Student: What are we starting with, and how does it sit on its target?

The target, a RelE/ParE family toxin of a type II toxin-antitoxin system from Lautropia mirabilis: MKRKTLKVVYSQAAVESISDIVSYCRREFGVSVGRRVRAEFDAVRLLLAQFHYLCPTIERGSVYRKFITAGKNTIVYRFDPIGTEDRILIVAVFSAGTNIDYSDIID

The starting nanobody: EVKLVESGGGLVQPGGSLRLSCAASGSLYDLAIIGWYRQTPGKQRDLVADIIAGTFIRYGDSVKGRFTISRDNTKNTVYLQMNSLKPEDTAVYYCYGMDPSENEYWGQGTQVTVSS

In silico complex, binder last:
Amino acid sequence: MKRKTLKVVYSQAAVESISDIVSYCRREFGVSVGRRVRAEFDAVRLLLAQFHYLCPTIERGSVYRKFITAGKNTIVYRFDPIGTEDRILIVAVFSAGTNIDYSDIID
Amino acid sequence: EVKLVESGGGLVQPGGSLRLSCAASGSLYDLAIIGWYRQTPGKQRDLVADIIAGTFIRYGDSVKGRFTISRDNTKNTVYLQMNSLKPEDTAVYYCYGMDPSENEYWGQGTQVTVSS
């Protein structure tokens, strides 16, 4: 049986963070590193669309979950049942080495 | 299109080991899922192990603790180390990949036979 694939939606902040991370990597480490980092984010979209429930929550009882890419970028997301269909909302993306304060994540 | 080519299958005694290899025609970074399934005659393909998004690893229940999946991104190759093999591990082993657009890719399969 094929797994259900949920629509994945990005906050504007997440879109901007991904763009900034990819651009930084391309500029500082070359085109091939930039492509790799972009491919990692593309793969995460599939992971969350099909396997969102496998990632740990950011803290006990939170609706937000996190995934850390191979390049050590952190994606914060939630399952979003609001609206006409269930979806995954990526609310924030943090670059490698960031000390993340999850108390700042607001819908 | 991605092509997947398995190697390393063969005949082995119970308790023995084999290492399967799967060479991808492109970068492993372009595959959101890469891994191994196996099939016995008359049954559906069952998950053996896969790597999702480059970091999350799953194993089938019957192989946990005995099999290890790994990859070498410089060679665009995924490995399945199979230890403590049992007769019930006898199957055709397939390399499997899925790209972010959900296109699926299967290798041709390699036979593993565990018998005295």

Tutor: Every structure and effect on binding here is computed, not measured. Numbering runs sequentially along each chain, without an antibody scheme.

The nanobody covers a helical face. Its Ala32, Ile33, Met98 and Glu102 surround target Leu46, while Tyr29 lies against target Arg36 and Pro100 against target Asp42. From CDR2, Ile52, Ala53, Thr55, Phe56 and Arg58 together cover target Ala43, Leu47, Phe51, Leu54 and Ala70. This design is our first baseline, the best so far.

Student: In which direction does mutating binder isoleucine 52 to phenylalanine push binding?

Tutor: Downward, in the prediction. Ile52 nestles against target Leu47 and Phe51, whereas the variant has no reliable placement. A rigid ring may fit this hydrophobic spot poorly.

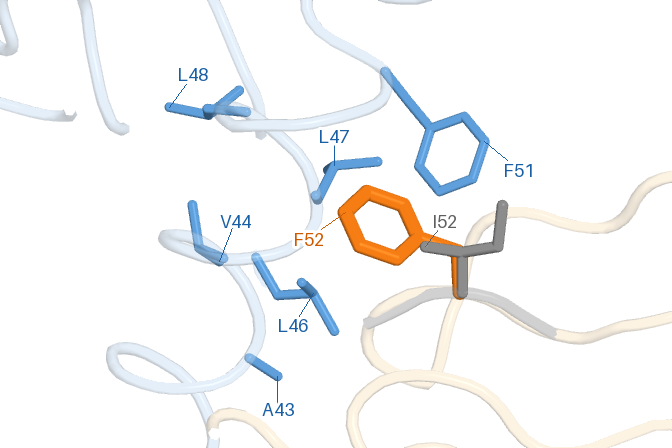
Isoleucine 52 to phenylalanine, overlaid on the baseline pose near target Leu47 and Phe51, with the old side chain gray, the new one orange and target residues blue. Dashes in these pictures mark polar contacts in a single prediction; the text follows the consensus of the predictions, so the two can differ.

Student: What is the net effect of binder alanine 53 to tryptophan?

Tutor: A predicted loss. Alanine's methyl group touches target Ala43 and Leu47, and with tryptophan the docking becomes uncertain. There is probably too little room beside the helix.

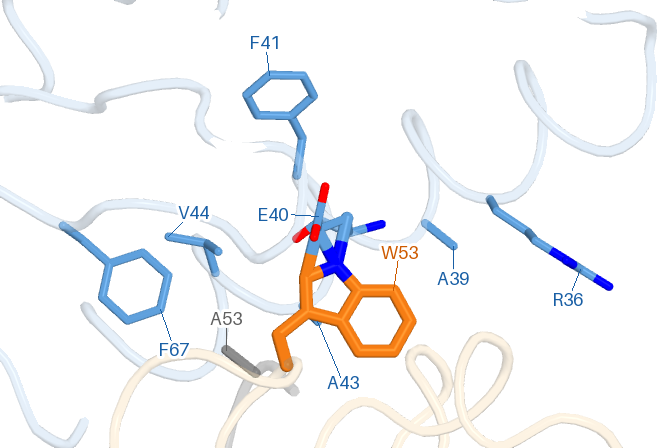
Alanine 53 to tryptophan, with target Glu40, Ala43, Val44 and Phe67.

Student: Is binding diminished with alanine 53 to methionine?

Tutor: Yes, it is predicted to weaken, again without a dependable pose. Methionine is hydrophobic and flexible, so its length may be the problem.

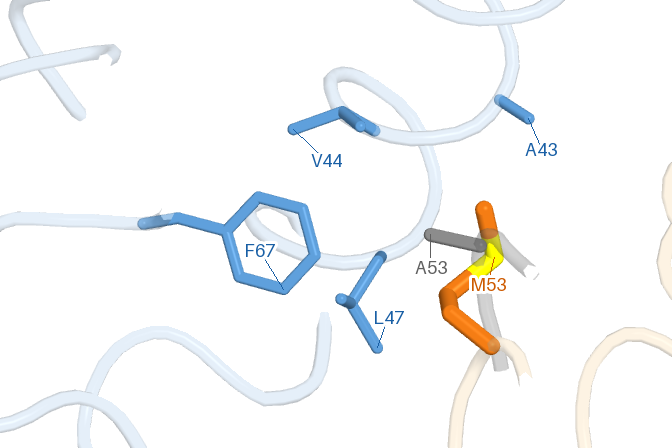
Alanine 53 to methionine, with target Ala43, Val44, Leu47 and Phe67.

Student: Which way does binder arginine 58 to lysine move binding?

Tutor: Downward, as modelled. Arg58 rests on target Phe51, close to the like charge of target Arg3. Lysine keeps that charge but lacks the flat guanidinium group, which can lie well against rings. With no trustworthy pose for the variant, that explanation is tentative.

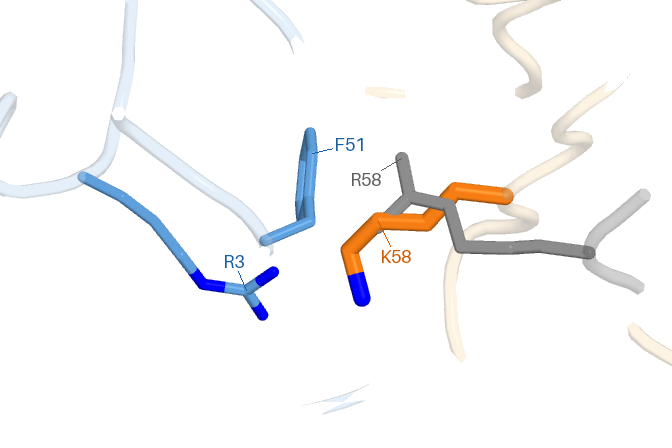
Arginine 58 to lysine, with target Arg3 and Phe51.

Student: What comes of binder proline 100 to alanine, in CDR3?

Tutor: A net gain in predicted binding, so this becomes the baseline. Alanine keeps proline's contact with target Asp42 and its backbone hydrogen bond to target Arg45. Elsewhere, binder Glu102 gains a salt bridge to Arg45, and framework Tyr37 a hydrogen bond to target Arg3. Removing proline's ring may let the loop settle more favorably.

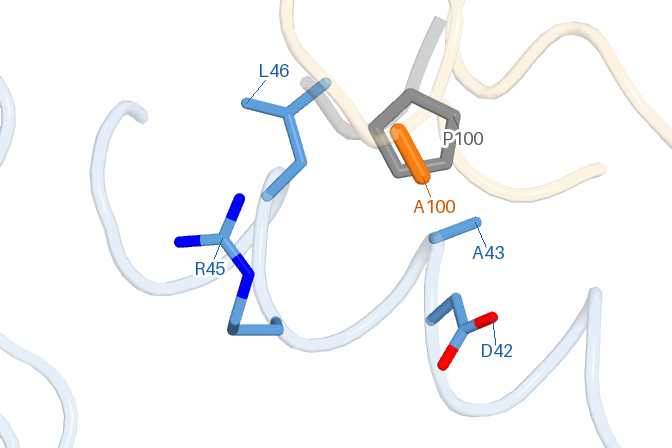
Proline 100 to alanine, with target Asp42, Arg45 and Leu46.

Student: Does binder glycine 54 to glutamine diminish binding?

Tutor: No, predicted binding is greatly enhanced, and the mutation joins Ala100 in the baseline. Glycine makes no lasting contact, while glutamine reaches target Ala70. Neighboring binder Ala53 also shifts from target Leu47 to Val44. The side chain plausibly covers unused surface, and replacing glycine may steady CDR2.

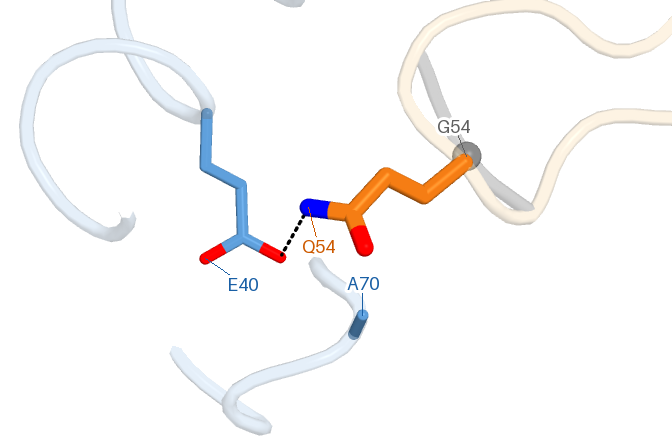
Glycine 54 to glutamine, with target Glu40 and Ala70.

Student: Where does binder arginine 58 to isoleucine take binding?

Tutor: Essentially nowhere in the prediction, so Arg58 stays. Isoleucine still touches target Phe51 and removes the like charge near target Arg3, but binder Ile33 and Met98 lose touch with target Leu46. These effects may cancel, or both may be minor.

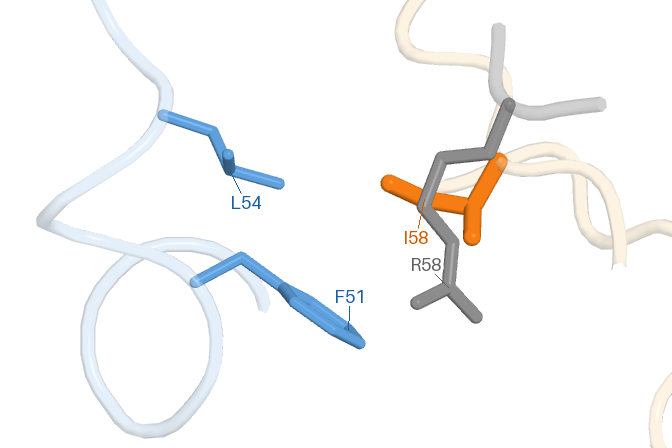
Arginine 58 to isoleucine, with target Phe51 and Leu54.

Student: What is the net effect of binder alanine 32 to glycine, in CDR1?

Tutor: A large predicted loss. Ala32 sits against target Ala43 and Leu46, and the glycine variant finds no convincing pose. Deleting the methyl group probably leaves a gap, and may loosen the loop too.

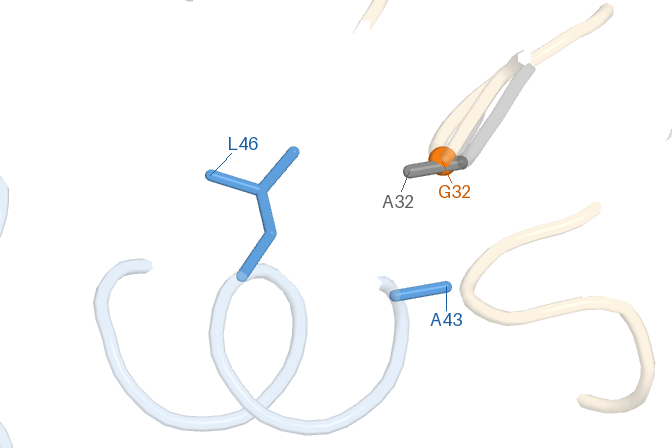
Alanine 32 to glycine, overlaid on the baseline pose near target Ala43 and Leu46.

Student: On the present baseline, is binding diminished by binder isoleucine 52 to phenylalanine?

Tutor: Yes, the prediction drops sharply. This time the ring has a pose, keeping target Leu47 and Phe51 and adding Gln50, while binder Ile33 and Met98 come off target Leu46. The Ile58 variant loses those same contacts without a net cost, so the ring's own fit is the likelier problem.

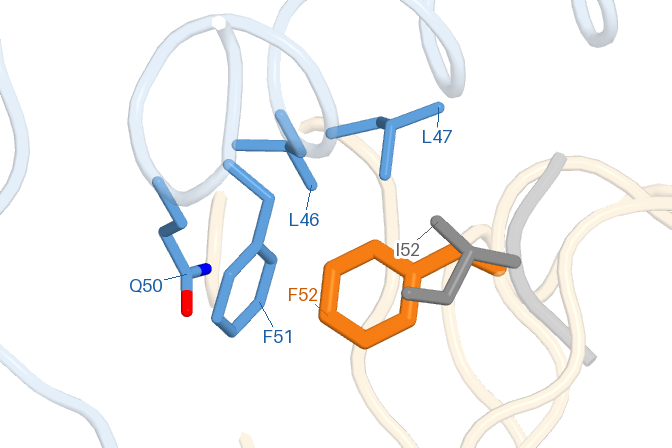
Isoleucine 52 to phenylalanine, with target Leu46, Leu47, Gln50 and Phe51.

Student: In which direction does binder glutamate 104 to tyrosine push binding?

Tutor: Steeply downward, by prediction. Neither side chain holds a steady contact with the target, yet binder Ile33 and Met98 leave target Leu46, and binder Ala100 leaves target Asp42. The effect looks indirect, perhaps through CDR3's shape or the lost negative charge.

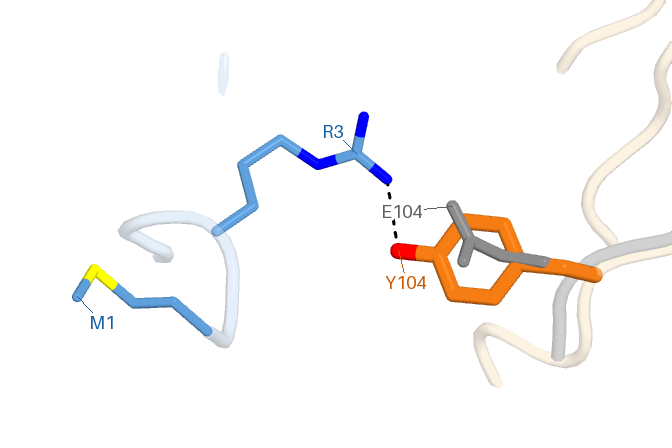
Glutamate 104 to tyrosine, with target Met1 and Arg3.

Student: What is the net result of binder tyrosine 29 to aspartate?

Tutor: A large loss in computed binding. Both residues touch target Arg36, but aspartate forms no salt bridge despite its opposite charge. Tyrosine's broad ring probably makes a better surface for arginine to lie on. Other contacts rearrange, including binder Ile33 reaching target Phe51 and binder Thr55 reaching target Phe67, without making up the difference.

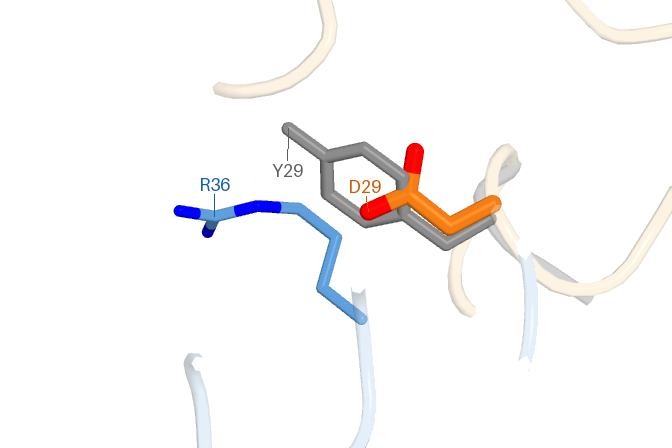
Tyrosine 29 to aspartate, with target Arg36.

Student: Does binding suffer with binder phenylalanine 56 to isoleucine?

Tutor: No, it is predicted to improve greatly, and Ile56 enters the baseline. Phe56 by now touches target Leu47, Leu54 and Phe67; isoleucine gives up Leu54 and keeps the others. Binder Ile33 gains target Phe51, and binder Ala53 returns from target Val44 to Leu47. The compact side chain may let the loops seat better, though the Asp29 variant shares those shifts, so they alone cannot explain the gain.

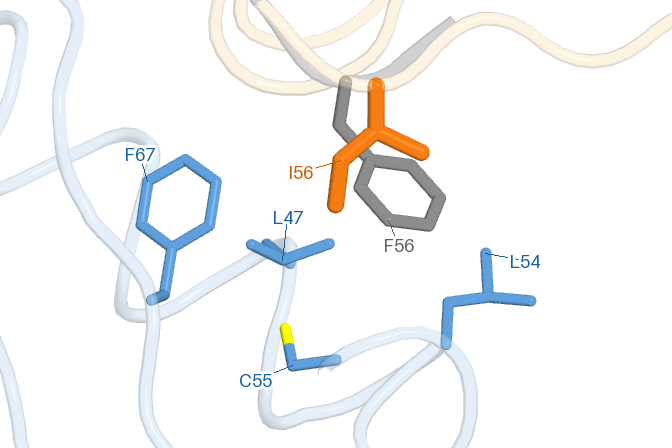
Phenylalanine 56 to isoleucine, with target Leu47, Leu54 and Phe67.

Student: Which way does binder tyrosine 96 to phenylalanine send binding?

Tutor: It stays about level in the prediction, and Tyr96 is retained. Either ring only grazes target Arg3, so the hydroxyl seems to contribute little.

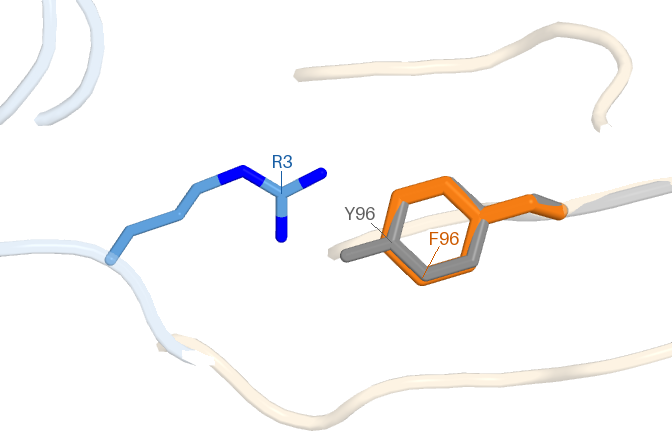
Tyrosine 96 to phenylalanine, with target Arg3.

Student: What is the net effect of binder methionine 98 to glutamine?

Tutor: A loss in modelled binding. Glutamine keeps methionine's contact with target Leu46 and adds a hydrogen bond to target Gln50. That bond may not repay the cost of taking an amide out of water and placing it beside leucine.

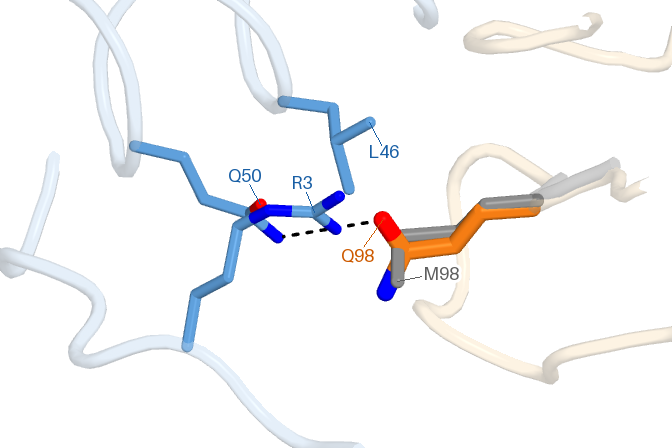
Methionine 98 to glutamine, with target Leu46 and Gln50.

Student: Is binding diminished by binder glutamine 54 to phenylalanine?

Tutor: No, predicted binding is about the same, so Gln54 stays. In this baseline, glutamine hydrogen-bonds to target Glu40 and touches Ala70. Phenylalanine instead lies along the target helix at Ala39, Glu40 and Ala43. Such different side chains doing equally well suggests that having one here matters more than its polarity.

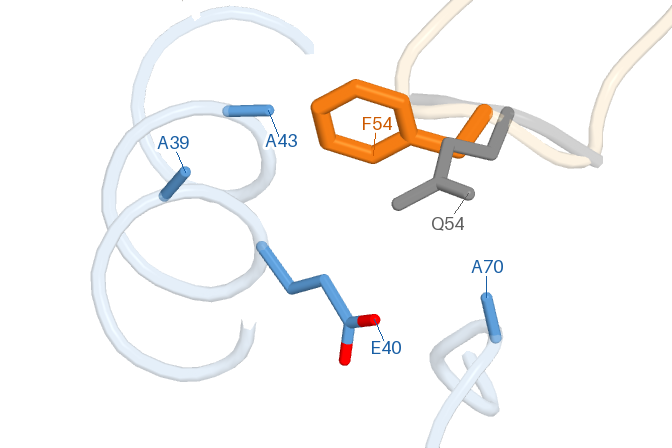
Glutamine 54 to phenylalanine, with target Ala39, Glu40, Ala43 and Ala70.

Student: Where does binder alanine 53 to serine push binding?

Tutor: Downward, as computed. Alanine now touches target Leu47 and Phe67. Serine keeps Phe67 and hydrogen-bonds to the backbone of target Ala43, but loses Leu47. Taken with the tryptophan and methionine variants, this suggests a site suited to something both small and nonpolar.

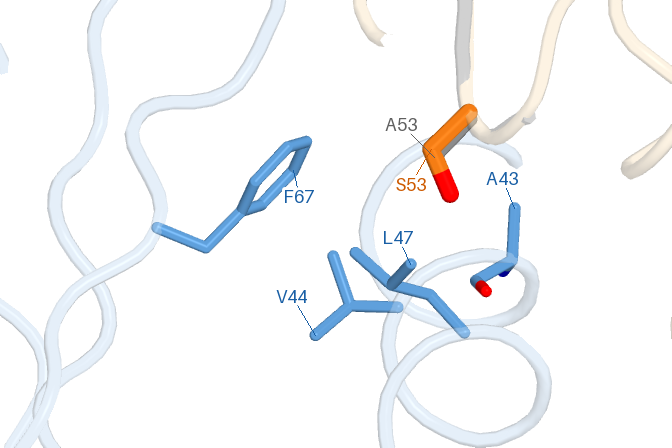
Alanine 53 to serine, with target Ala43, Leu47 and Phe67.

Student: Which design is best overall?

Tutor: The one carrying proline 100 to alanine, glycine 54 to glutamine and phenylalanine 56 to isoleucine. It is predicted to bind far better than the start, with a confidently modelled interface.

Its sequence: EVKLVESGGGLVQPGGSLRLSCAASGSLYDLAIIGWYRQTPGKQRDLVADIIAQTIIRYGDSVKGRFTISRDNTKNTVYLQMNSLKPEDTAVYYCYGMDASENEYWGQGTQVTVSS

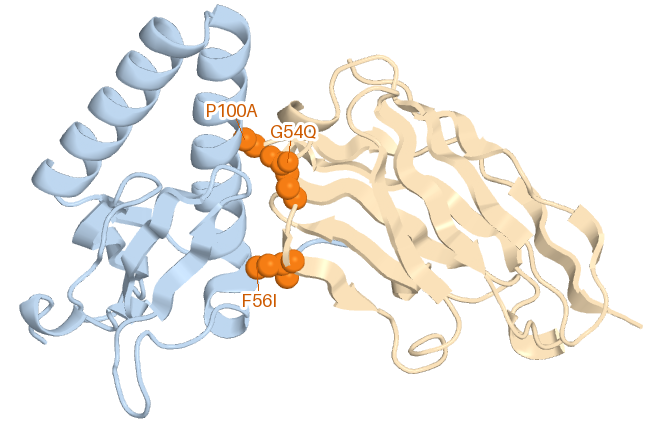
The whole final complex, with the target pale blue, the binder pale orange and side chains that differ from the start as orange spheres.

Student: So what does this target want from a binder?

Tutor: The predictions favor close-fitting nonpolar side chains over target Ala43, Leu46, Leu47, Phe51 and Phe67. On the binder, that means alanine at 32 and 53, isoleucine rather than phenylalanine at 52 and 56, and methionine at 98.

Around that core, they favor binder Tyr29 against target Arg36, and glutamine or phenylalanine at binder position 54. Alanine at 100 is preferred to proline, with its backbone and binder Glu102 both engaging target Arg45. Binder position 58 accepts arginine or isoleucine beside target Phe51, and 96 takes either ring tried.

They disfavor bulk at binder position 53, glycine at 32, aspartate at 29, lysine at 58 and tyrosine at 104, even though that last position makes no steady contact. They also argue against trading nonpolar character at 53 or 98 for an extra hydrogen bond.